Reshaping a minibinder for a cold shock domain

The surface this binder covers is a set of β-strands with exposed phenylalanines, bordered by loops and charged side chains. It belongs to a cold shock domain-containing protein from Bradyrhizobium.

Target sequence: MLGTVVKWFDENRFGFAKPDTLPFDVFVHADSIIDQGRLHVGQRIAFDLAPTARMGLKPRAARVSIVGAASFDEPPSRSRQKN

Starting binder, 94 residues: SNLLKLRNKLFRKFMKKLLKKLEKAKKTAKSYVELYSKGMSIMGDDMEEYLKELKKKGLKMSKKQTEAFIAVVSLFMDDELDEEEAEKIIKRAQ

Predicted structure:
């Protein structure tokens, strides 16, 4: 699932993201980031939601990764041919 | 110390404000999903304001206080929060 960070409190290592497809923000803690990325307001992220219990919605982002992070392909359509 | 007492007083003030906003949202929400959406927005805004006030005084928000905001909102939306439980959460996070 994709979303955008809308609040990030870097010193406290948490914030909130707005999923593209859901009408509510979700809580994000830095400990749930599976790469070494840092979050900021406007950051595009990919994540899973925790299972929703029938007695309440408690969506916390899990397995958070940065979309288009350092692992992005090098030049577009350009193979990094052998040097 | 005086700084710890100041932080505790400010924290209690913000938690009380949070609860009042949640109660108002419950009265106006037309569905559980709408209440949840309002509750998450209120929590994010109020935590941001609390952090701004702490920064003005050279204070930091503790991890216990962060979890207290989450716990209060979660229990409130599950209709499992009463005044006694809210007070316990606030006191333990000070």
């Amino acid at each position: 699932m994709l979303g955008t960070v809308v609040k990030w409190f870097d010193e406290n290592r948490f914030g909130f993201a707005k999923p593209d497809t859901l009408p509510f923000d979700v809580f994000v803690h830095a400990d749930s980031i599976i790469d070494q990325g840092r979050l900021h307001v406007g950051q595009r992220i990919a994540f899973d939601l925790a299972p929703t219990a029938r007695m309440g919605l408690k969506p916390r982002a899990a397995r958070v990764s940065i979309v288009g992070a350092a692992s992005f392909d090098e030049p577009p359509s350009r193979s990094r041919q052998k040097n | 110390s005086n700084l710890l007492k100041l932080r505790n007083k400010l924290f209690r003030k913000f938690m009380k404000k949070l609860l009042k906003k949640l109660e108002k949202a419950k009265k106006t929400a037309k569905s559980y999903v709408e209440l949840y959406s309002k509750g998450m927005s209120i929590m994010g805004d109020d935590m941001e304001e609390y952090l701004k006030e702490l920064k003005k005084k050279g204070l930091k928000m503790s991890k216990k206080q962060t979890e207290a905001f989450i716990a209060v909102v979660s229990l409130f939306m599950d209709d499992e929060l009463d005044e006694e439980e809210a007070e316990k959460i606030i006191k333990r996070a000070q």

The binder's second and third helices lie across the target's Phe9, Phe14, Phe16, Phe24 and Phe27, with salt bridges to Lys7, Glu11, Lys58 and Arg60 around them. All structures and binding changes here come from computer predictions, and none has been measured. Each mutant is built from, and compared with, the best design so far, called the template.

1. Under M43L, the interface with the target is predicted to become stronger. Binder Met43, in helix 2, rests against target Phe16, and leucine keeps that contact. Its branched, less flexible side chain may fit the ring with less loss of freedom. This mutant becomes the template.

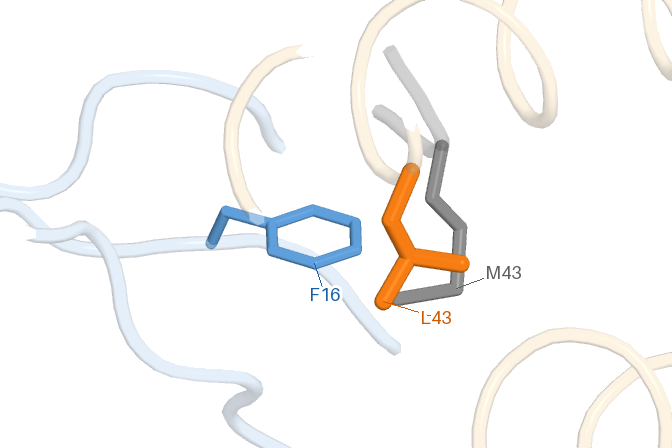
M43L beside target Phe16, with the old side chain in gray, the new one in orange and target residues in blue. These views use one predicted model apiece and draw its polar contacts as dashes; only those that persist from model to model count as bonds in the text.

2. E67D in the binder is expected to lower affinity for the target. Glu67, in helix 3, forms a salt bridge with target Arg60, whereas the shorter aspartate finds no lasting partner. The binder also shifts, and its Met47 leaves target Phe16. Keeping the charge is apparently not enough without the reach, and Glu67 stays.

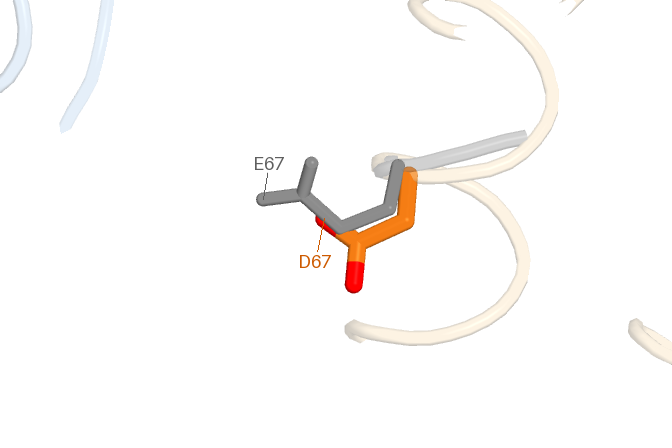
E67D, with the old binder laid onto the new pose and no target residue near enough to draw.

3. E67R likely makes the binder much looser than the template, by prediction. The bridge to target Arg60 disappears again, and the binder moves, drawing its Met40 away from target Pro59. A positive charge near Arg60 may explain why this replacement fares worse than aspartate. It is discarded.

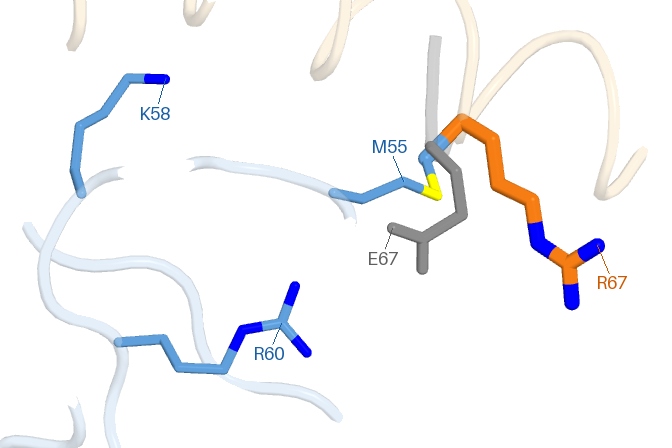
E67R with target Met55, Lys58 and Arg60.

4. With E48Q, E67W, S74D and E80D together, the modelled interface becomes neither stronger nor weaker. Binder Gln48 still touches target Phe9 but gives up the bridge to Lys7, while Trp67 trades the Arg60 bridge for contact with target Phe27 and His29. Asp74 gains bridges to target Lys58 and Arg60, and Asp80 to Arg54. Gains and losses may cancel, and the template is unchanged.

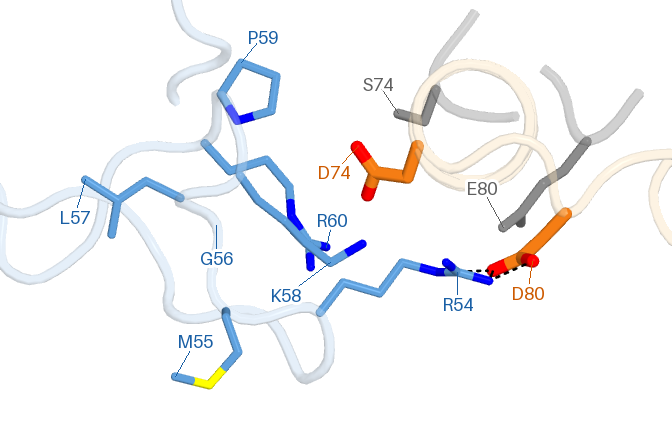
S74D and E80D near target Arg54, Lys58 and Arg60.

5. Y36Q is expected to raise affinity for the target greatly. In the template, Tyr36 of helix 2 lies against target Phe24, and glutamine does the same, so the contacts do not explain the gain. A slimmer, flexible side chain may simply be easier to accommodate between the target's loops. Gln36 is carried forward.

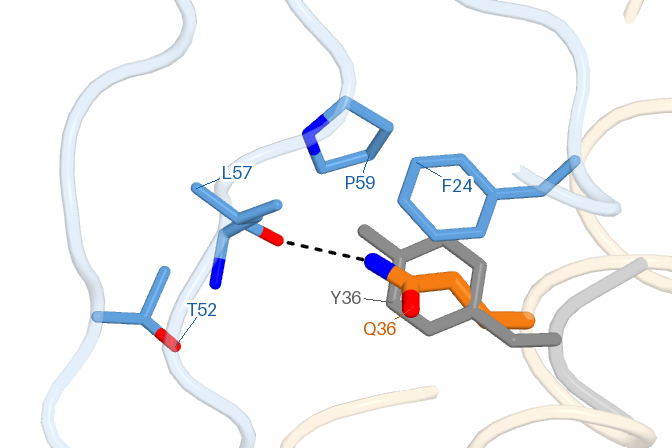
Y36Q among target Phe24, Thr52, Leu57 and Pro59.

6. L43E likely gives a far looser binder, and the prediction no longer settles on a reliable complex. Leu43 covers target Phe16. A carboxylate there would have to shed water against a nonpolar ring, a plausible reason for the loss. Leu43 stays.

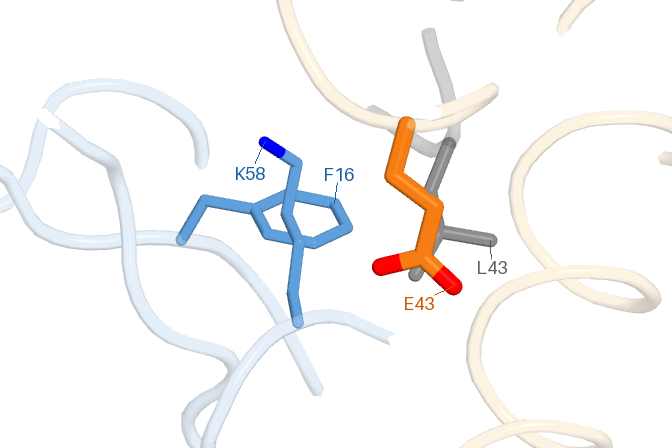
L43E with target Phe16 and Lys58.

7. Under M47F, E48Q, K63L and D79S, the computed interface stays about as strong. Binder Met47 touches target Phe14 and Phe16, while Phe47 meets Phe9, Asn12 and Phe14. Gln48 lies along target Lys7 and Phe9 without a salt bridge. Position 63 has no steady partner before or after, and 79 only grazes the target. None of these replacements is kept.

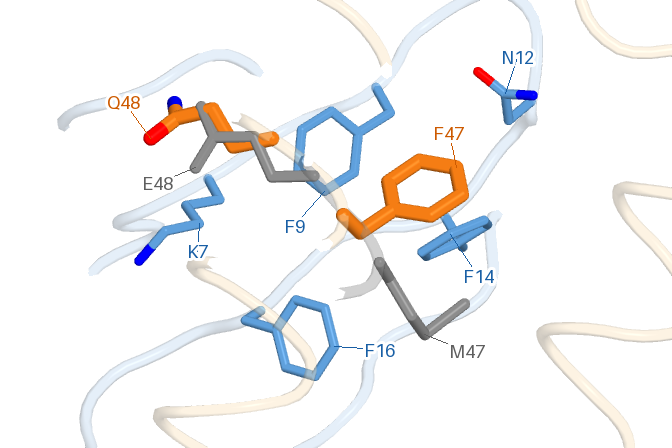
M47F and E48Q with target Lys7, Phe9, Asn12, Phe14 and Phe16.

8. E48D in the binder is expected to lower affinity sharply. Glu48, in helix 2, both touches target Phe9 and pairs with Lys7, but aspartate retains only Phe9. The glutamine mutants also lack the bridge and hold level, albeit alongside other replacements, so the shorter side chain may matter more than the lost pairing. Glu48 remains.

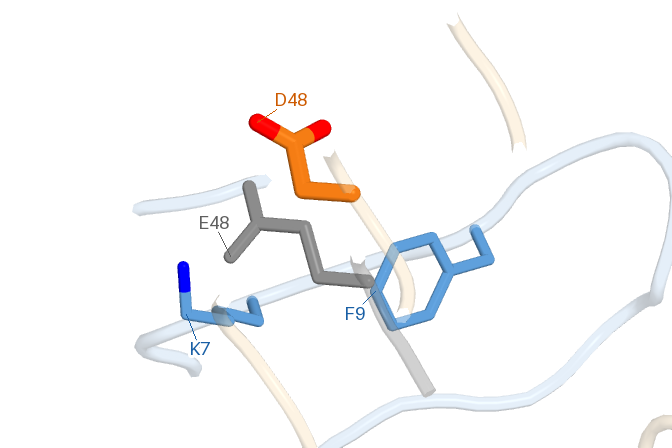
E48D with target Lys7 and Phe9.

9. Y32V, V33I, Q36Y and L43I together are predicted to make a far looser binder, with no dependable placement on the target. In the template, these helix 2 positions touch target Met55, Pro23, Phe24 and Phe16, respectively. The mutant undoes the favorable Gln36 and adds β-branched residues, which tend to suit helices poorly, but the blame cannot be apportioned. It is set aside.

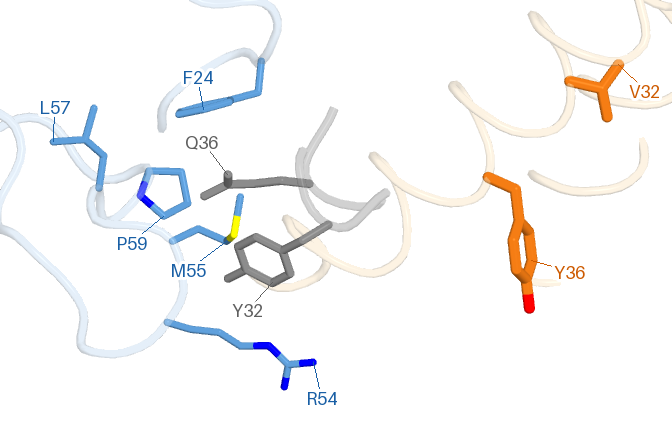
Q36Y and Y32V, laid onto the earlier design's pose, near target Phe24, Met55, Leu57 and Pro59.

10. Under I70A, the predicted interface becomes neither stronger nor weaker. Ile70, in helix 3, leans on target Phe27, whereas alanine only brushes Phe14 and Phe27. Binder Met47 meanwhile picks up target Asn12. Bulk at position 70 seems dispensable, though with nothing gained the template keeps isoleucine.

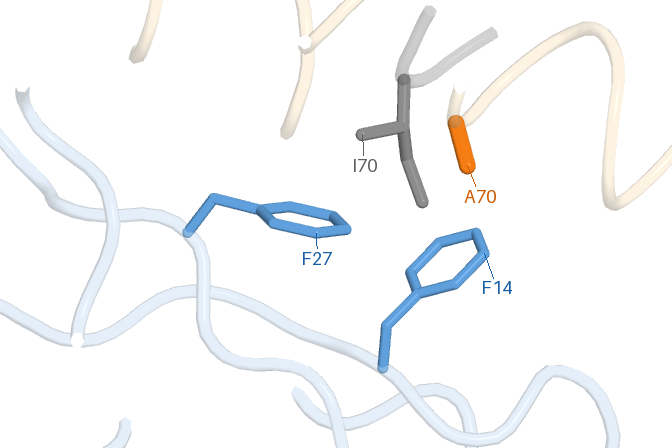
I70A, with the old binder laid onto the new pose, beside target Phe14 and Phe27.

11. S37A, G44R, T66N and M77I are together expected to raise affinity. Binder Ala37 loses serine's hydrogen bond to the backbone of target Pro23 but stays against Phe24. Where Gly44 hardly reached the target, arginine lies along Lys7 and Phe16 and pairs with Asp25, while binder Asp45 loses its bridge to Lys7.

In helix 3, Asn66 exchanges threonine's contacts with target Phe14 and Phe27 for hydrogen bonds to the side chain and backbone of Asn12. Ile77 settles against target Lys58, Pro59 and Arg60, where methionine only skimmed Pro59. No single replacement can be credited, and all four enter the template.

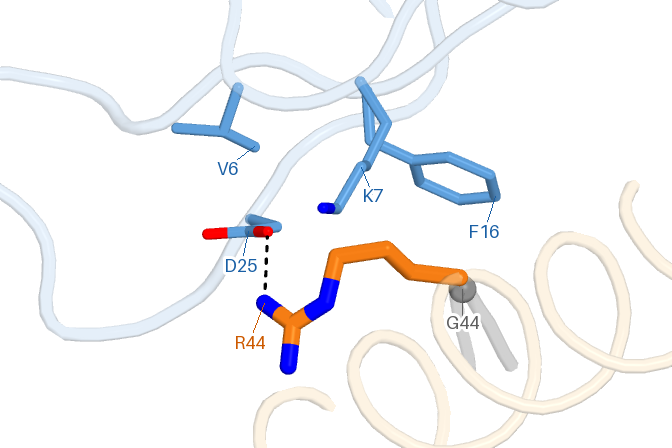
G44R with target Val6, Lys7, Phe16 and Asp25.

12. E48S likely loosens the binder considerably in the model. Glu48 runs along target Lys7 and Phe9 and pairs with the lysine, whereas serine touches only Phe9. Binder Met47 also loses Phe9, and new contacts elsewhere, including a Glu67 bridge to target Arg60, do not compensate. A short side chain again seems to leave this edge poorly covered, so Glu48 is retained.

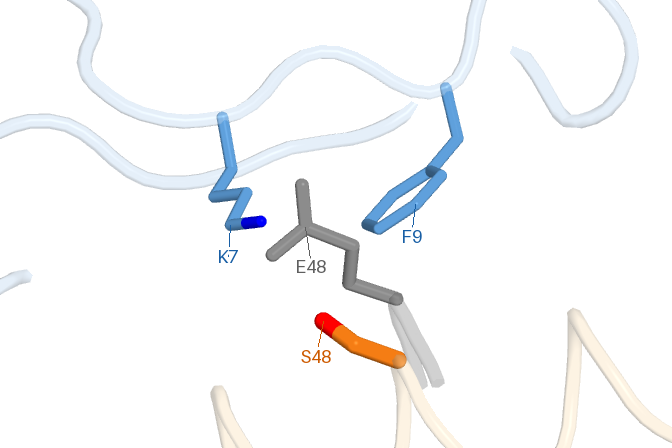
E48S with target Lys7 and Phe9.

13. Under E48R, the interface is predicted to become far weaker, and no trustworthy binding arrangement emerges. Arginine has ample length, but it puts a positive charge where glutamate paired with target Lys7. Repulsion is the likely cause, and the mutant is dropped.

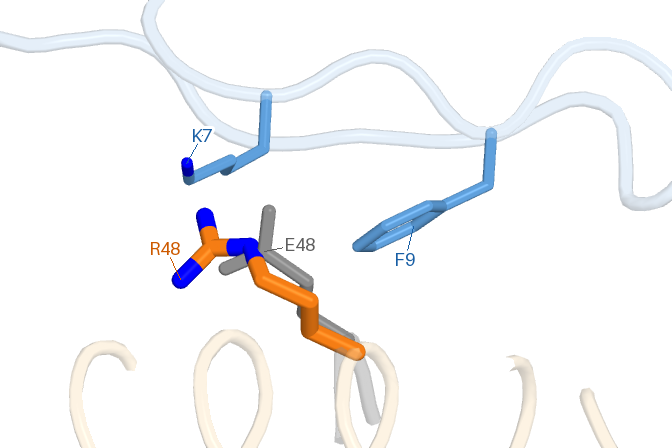
E48R, laid onto the earlier design's pose, with target Lys7 and Phe9.

14. R44S in the binder is expected to leave affinity intact. Serine loses arginine's bridge to target Asp25, but still touches Lys7 and Phe16 and hydrogen-bonds to Lys7. That lysine also switches its salt bridge from binder Glu48 to Asp45. The Asp25 pairing therefore looks replaceable, although Arg44 stays in the template.

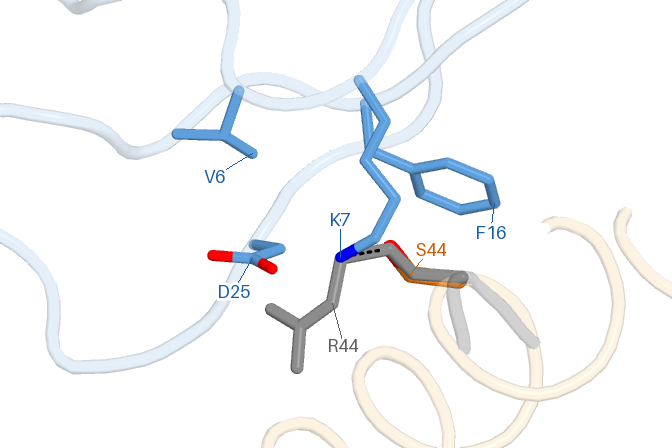
R44S with target Val6, Lys7, Phe16 and Asp25.

15. E48L likely makes the binder neither tighter nor looser, according to the prediction. Leucine cannot form a salt bridge, yet it lies against both target Lys7 and Phe9, as glutamate does. This suggests that covering the ring and the lysine's hydrocarbon stem can serve as well as a charge pair. The template keeps Glu48.

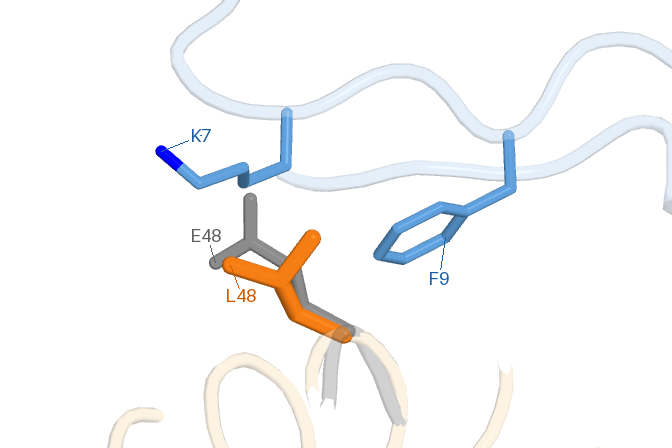
E48L with target Lys7 and Phe9.

16. With F69W, the modelled interface keeps about the same strength. Phe69, in helix 3, touches target Phe14, and the larger tryptophan extends to Phe16 and Phe27. Elsewhere, binder Val33 leaves target Pro23, and the hydrogen bond to the Leu57 backbone passes from binder Tyr32 to Gln36. The wider aromatic contact brings no net benefit and is not adopted.

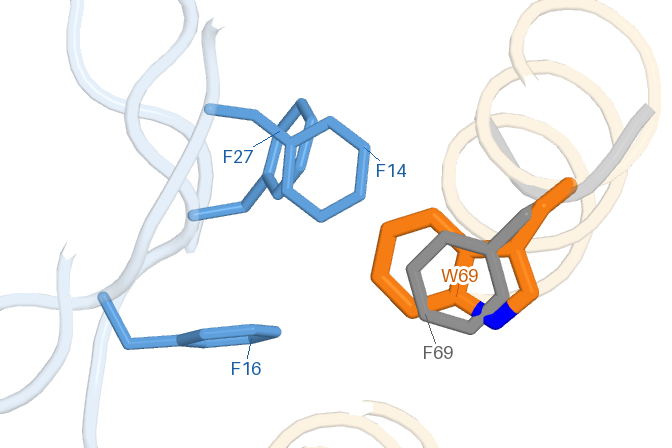
F69W with target Phe14, Phe16 and Phe27.

17. I70T is expected to leave affinity essentially unchanged. Ile70 now touches target Phe14 and Phe27, and threonine keeps only Phe27, while binder Tyr32 gains contact with target Leu57. As with alanine, the position tolerates a smaller side chain. Ile70 is kept.

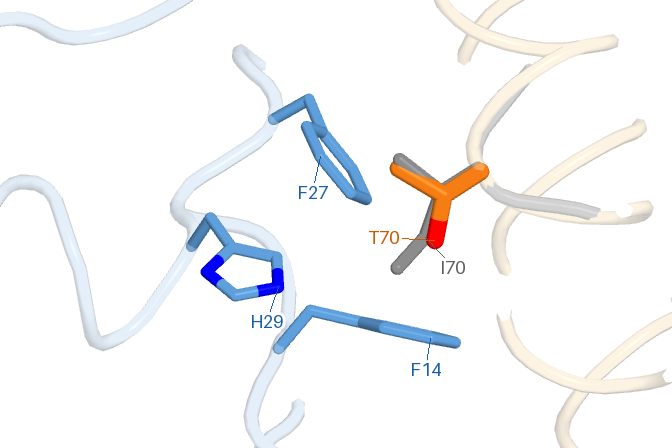
I70T with target Phe14, Phe27 and His29.

18. E23L, Y32T, E48D and D79G together give a binder predicted to be neither tighter nor looser. Position 23, in helix 1, has no steady target contact either way. Thr32 loses tyrosine's contact with target Gly56 and its hydrogen bond to the Leu57 backbone, which binder Gln36 takes over. Gly79 gives up a bridge to target Arg54, and binder Arg44 comes near the like-charged target Lys18.

Here Asp48 does reach target Lys7 as well as Phe9, keeping the salt bridge. That may be why it is tolerated this time, though both the template and the accompanying replacements differ from mutant 8. The template stands.

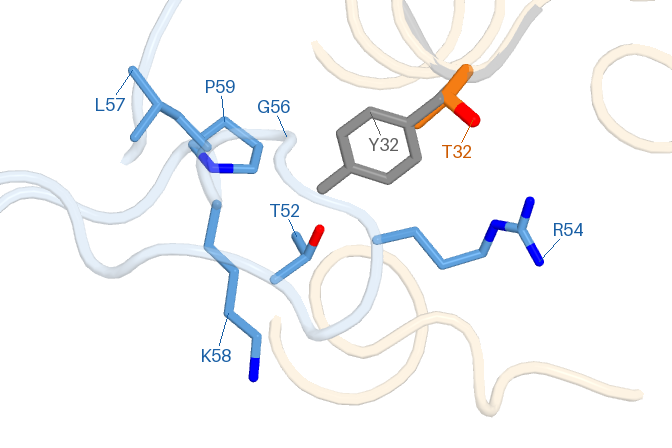
Y32T beside target Thr52, Arg54, Gly56, Leu57, Lys58 and Pro59.

The best design overall is mutant 11, which carries Y36Q, S37A, M43L, G44R, T66N and M77I. Its complex is modelled with confidence, and it is predicted to bind far better than the starting binder.

Final sequence: SNLLKLRNKLFRKFMKKLLKKLEKAKKTAKSYVELQAKGMSILRDDMEEYLKELKKKGLKMSKKQNEAFIAVVSLFIDDELDEEEAEKIIKRAQ

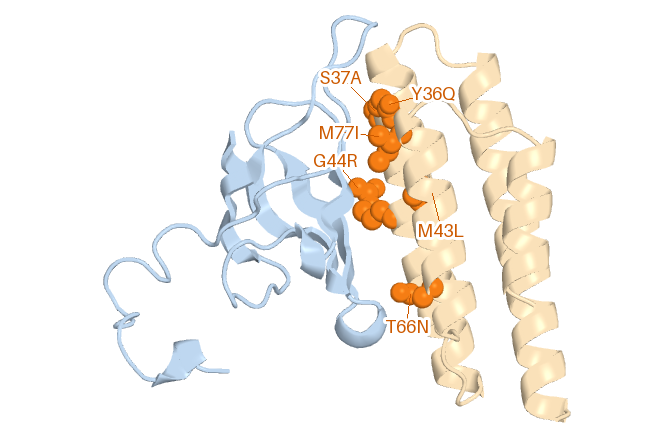
The whole final complex, with the target in pale blue, the binder in pale orange and side chains that differ from the start as orange spheres.

The predictions favor a binder that covers this target's phenylalanines with mostly nonpolar side chains. Binder Met40, Leu43, Met47 and Leu51 span target Phe16, Phe14 and Phe9, while Phe69, Ile70 and Val73 cover Phe14 and Phe27. Position 43 does best with leucine among the residues tried, and position 36, beside target Phe24, strongly favors glutamine over tyrosine. Position 48 is best served by a side chain that reaches both target Lys7 and Phe9, such as glutamate or leucine.

Around that center, the favored design has Asn66 hydrogen-bonding to target Asn12, Ile77 against the Pro59 loop and Ala37 against Phe24, although their separate contributions are unknown. Binder Asp78 and Asp79 face target Lys58, Arg60 and Arg54, and binder Lys60 pairs with target Glu11. Positions 44 and 70 tolerate smaller residues.

The predictions argue against glutamate at 43, arginine or serine at 48, and aspartate or arginine at 67, even though Glu67 has no steady contact in the final complex. Aspartate at 48 is risky, holding level only in the mutant where it still reaches Lys7. A larger ring or an extra salt bridge does not, by itself, guarantee tighter predicted binding.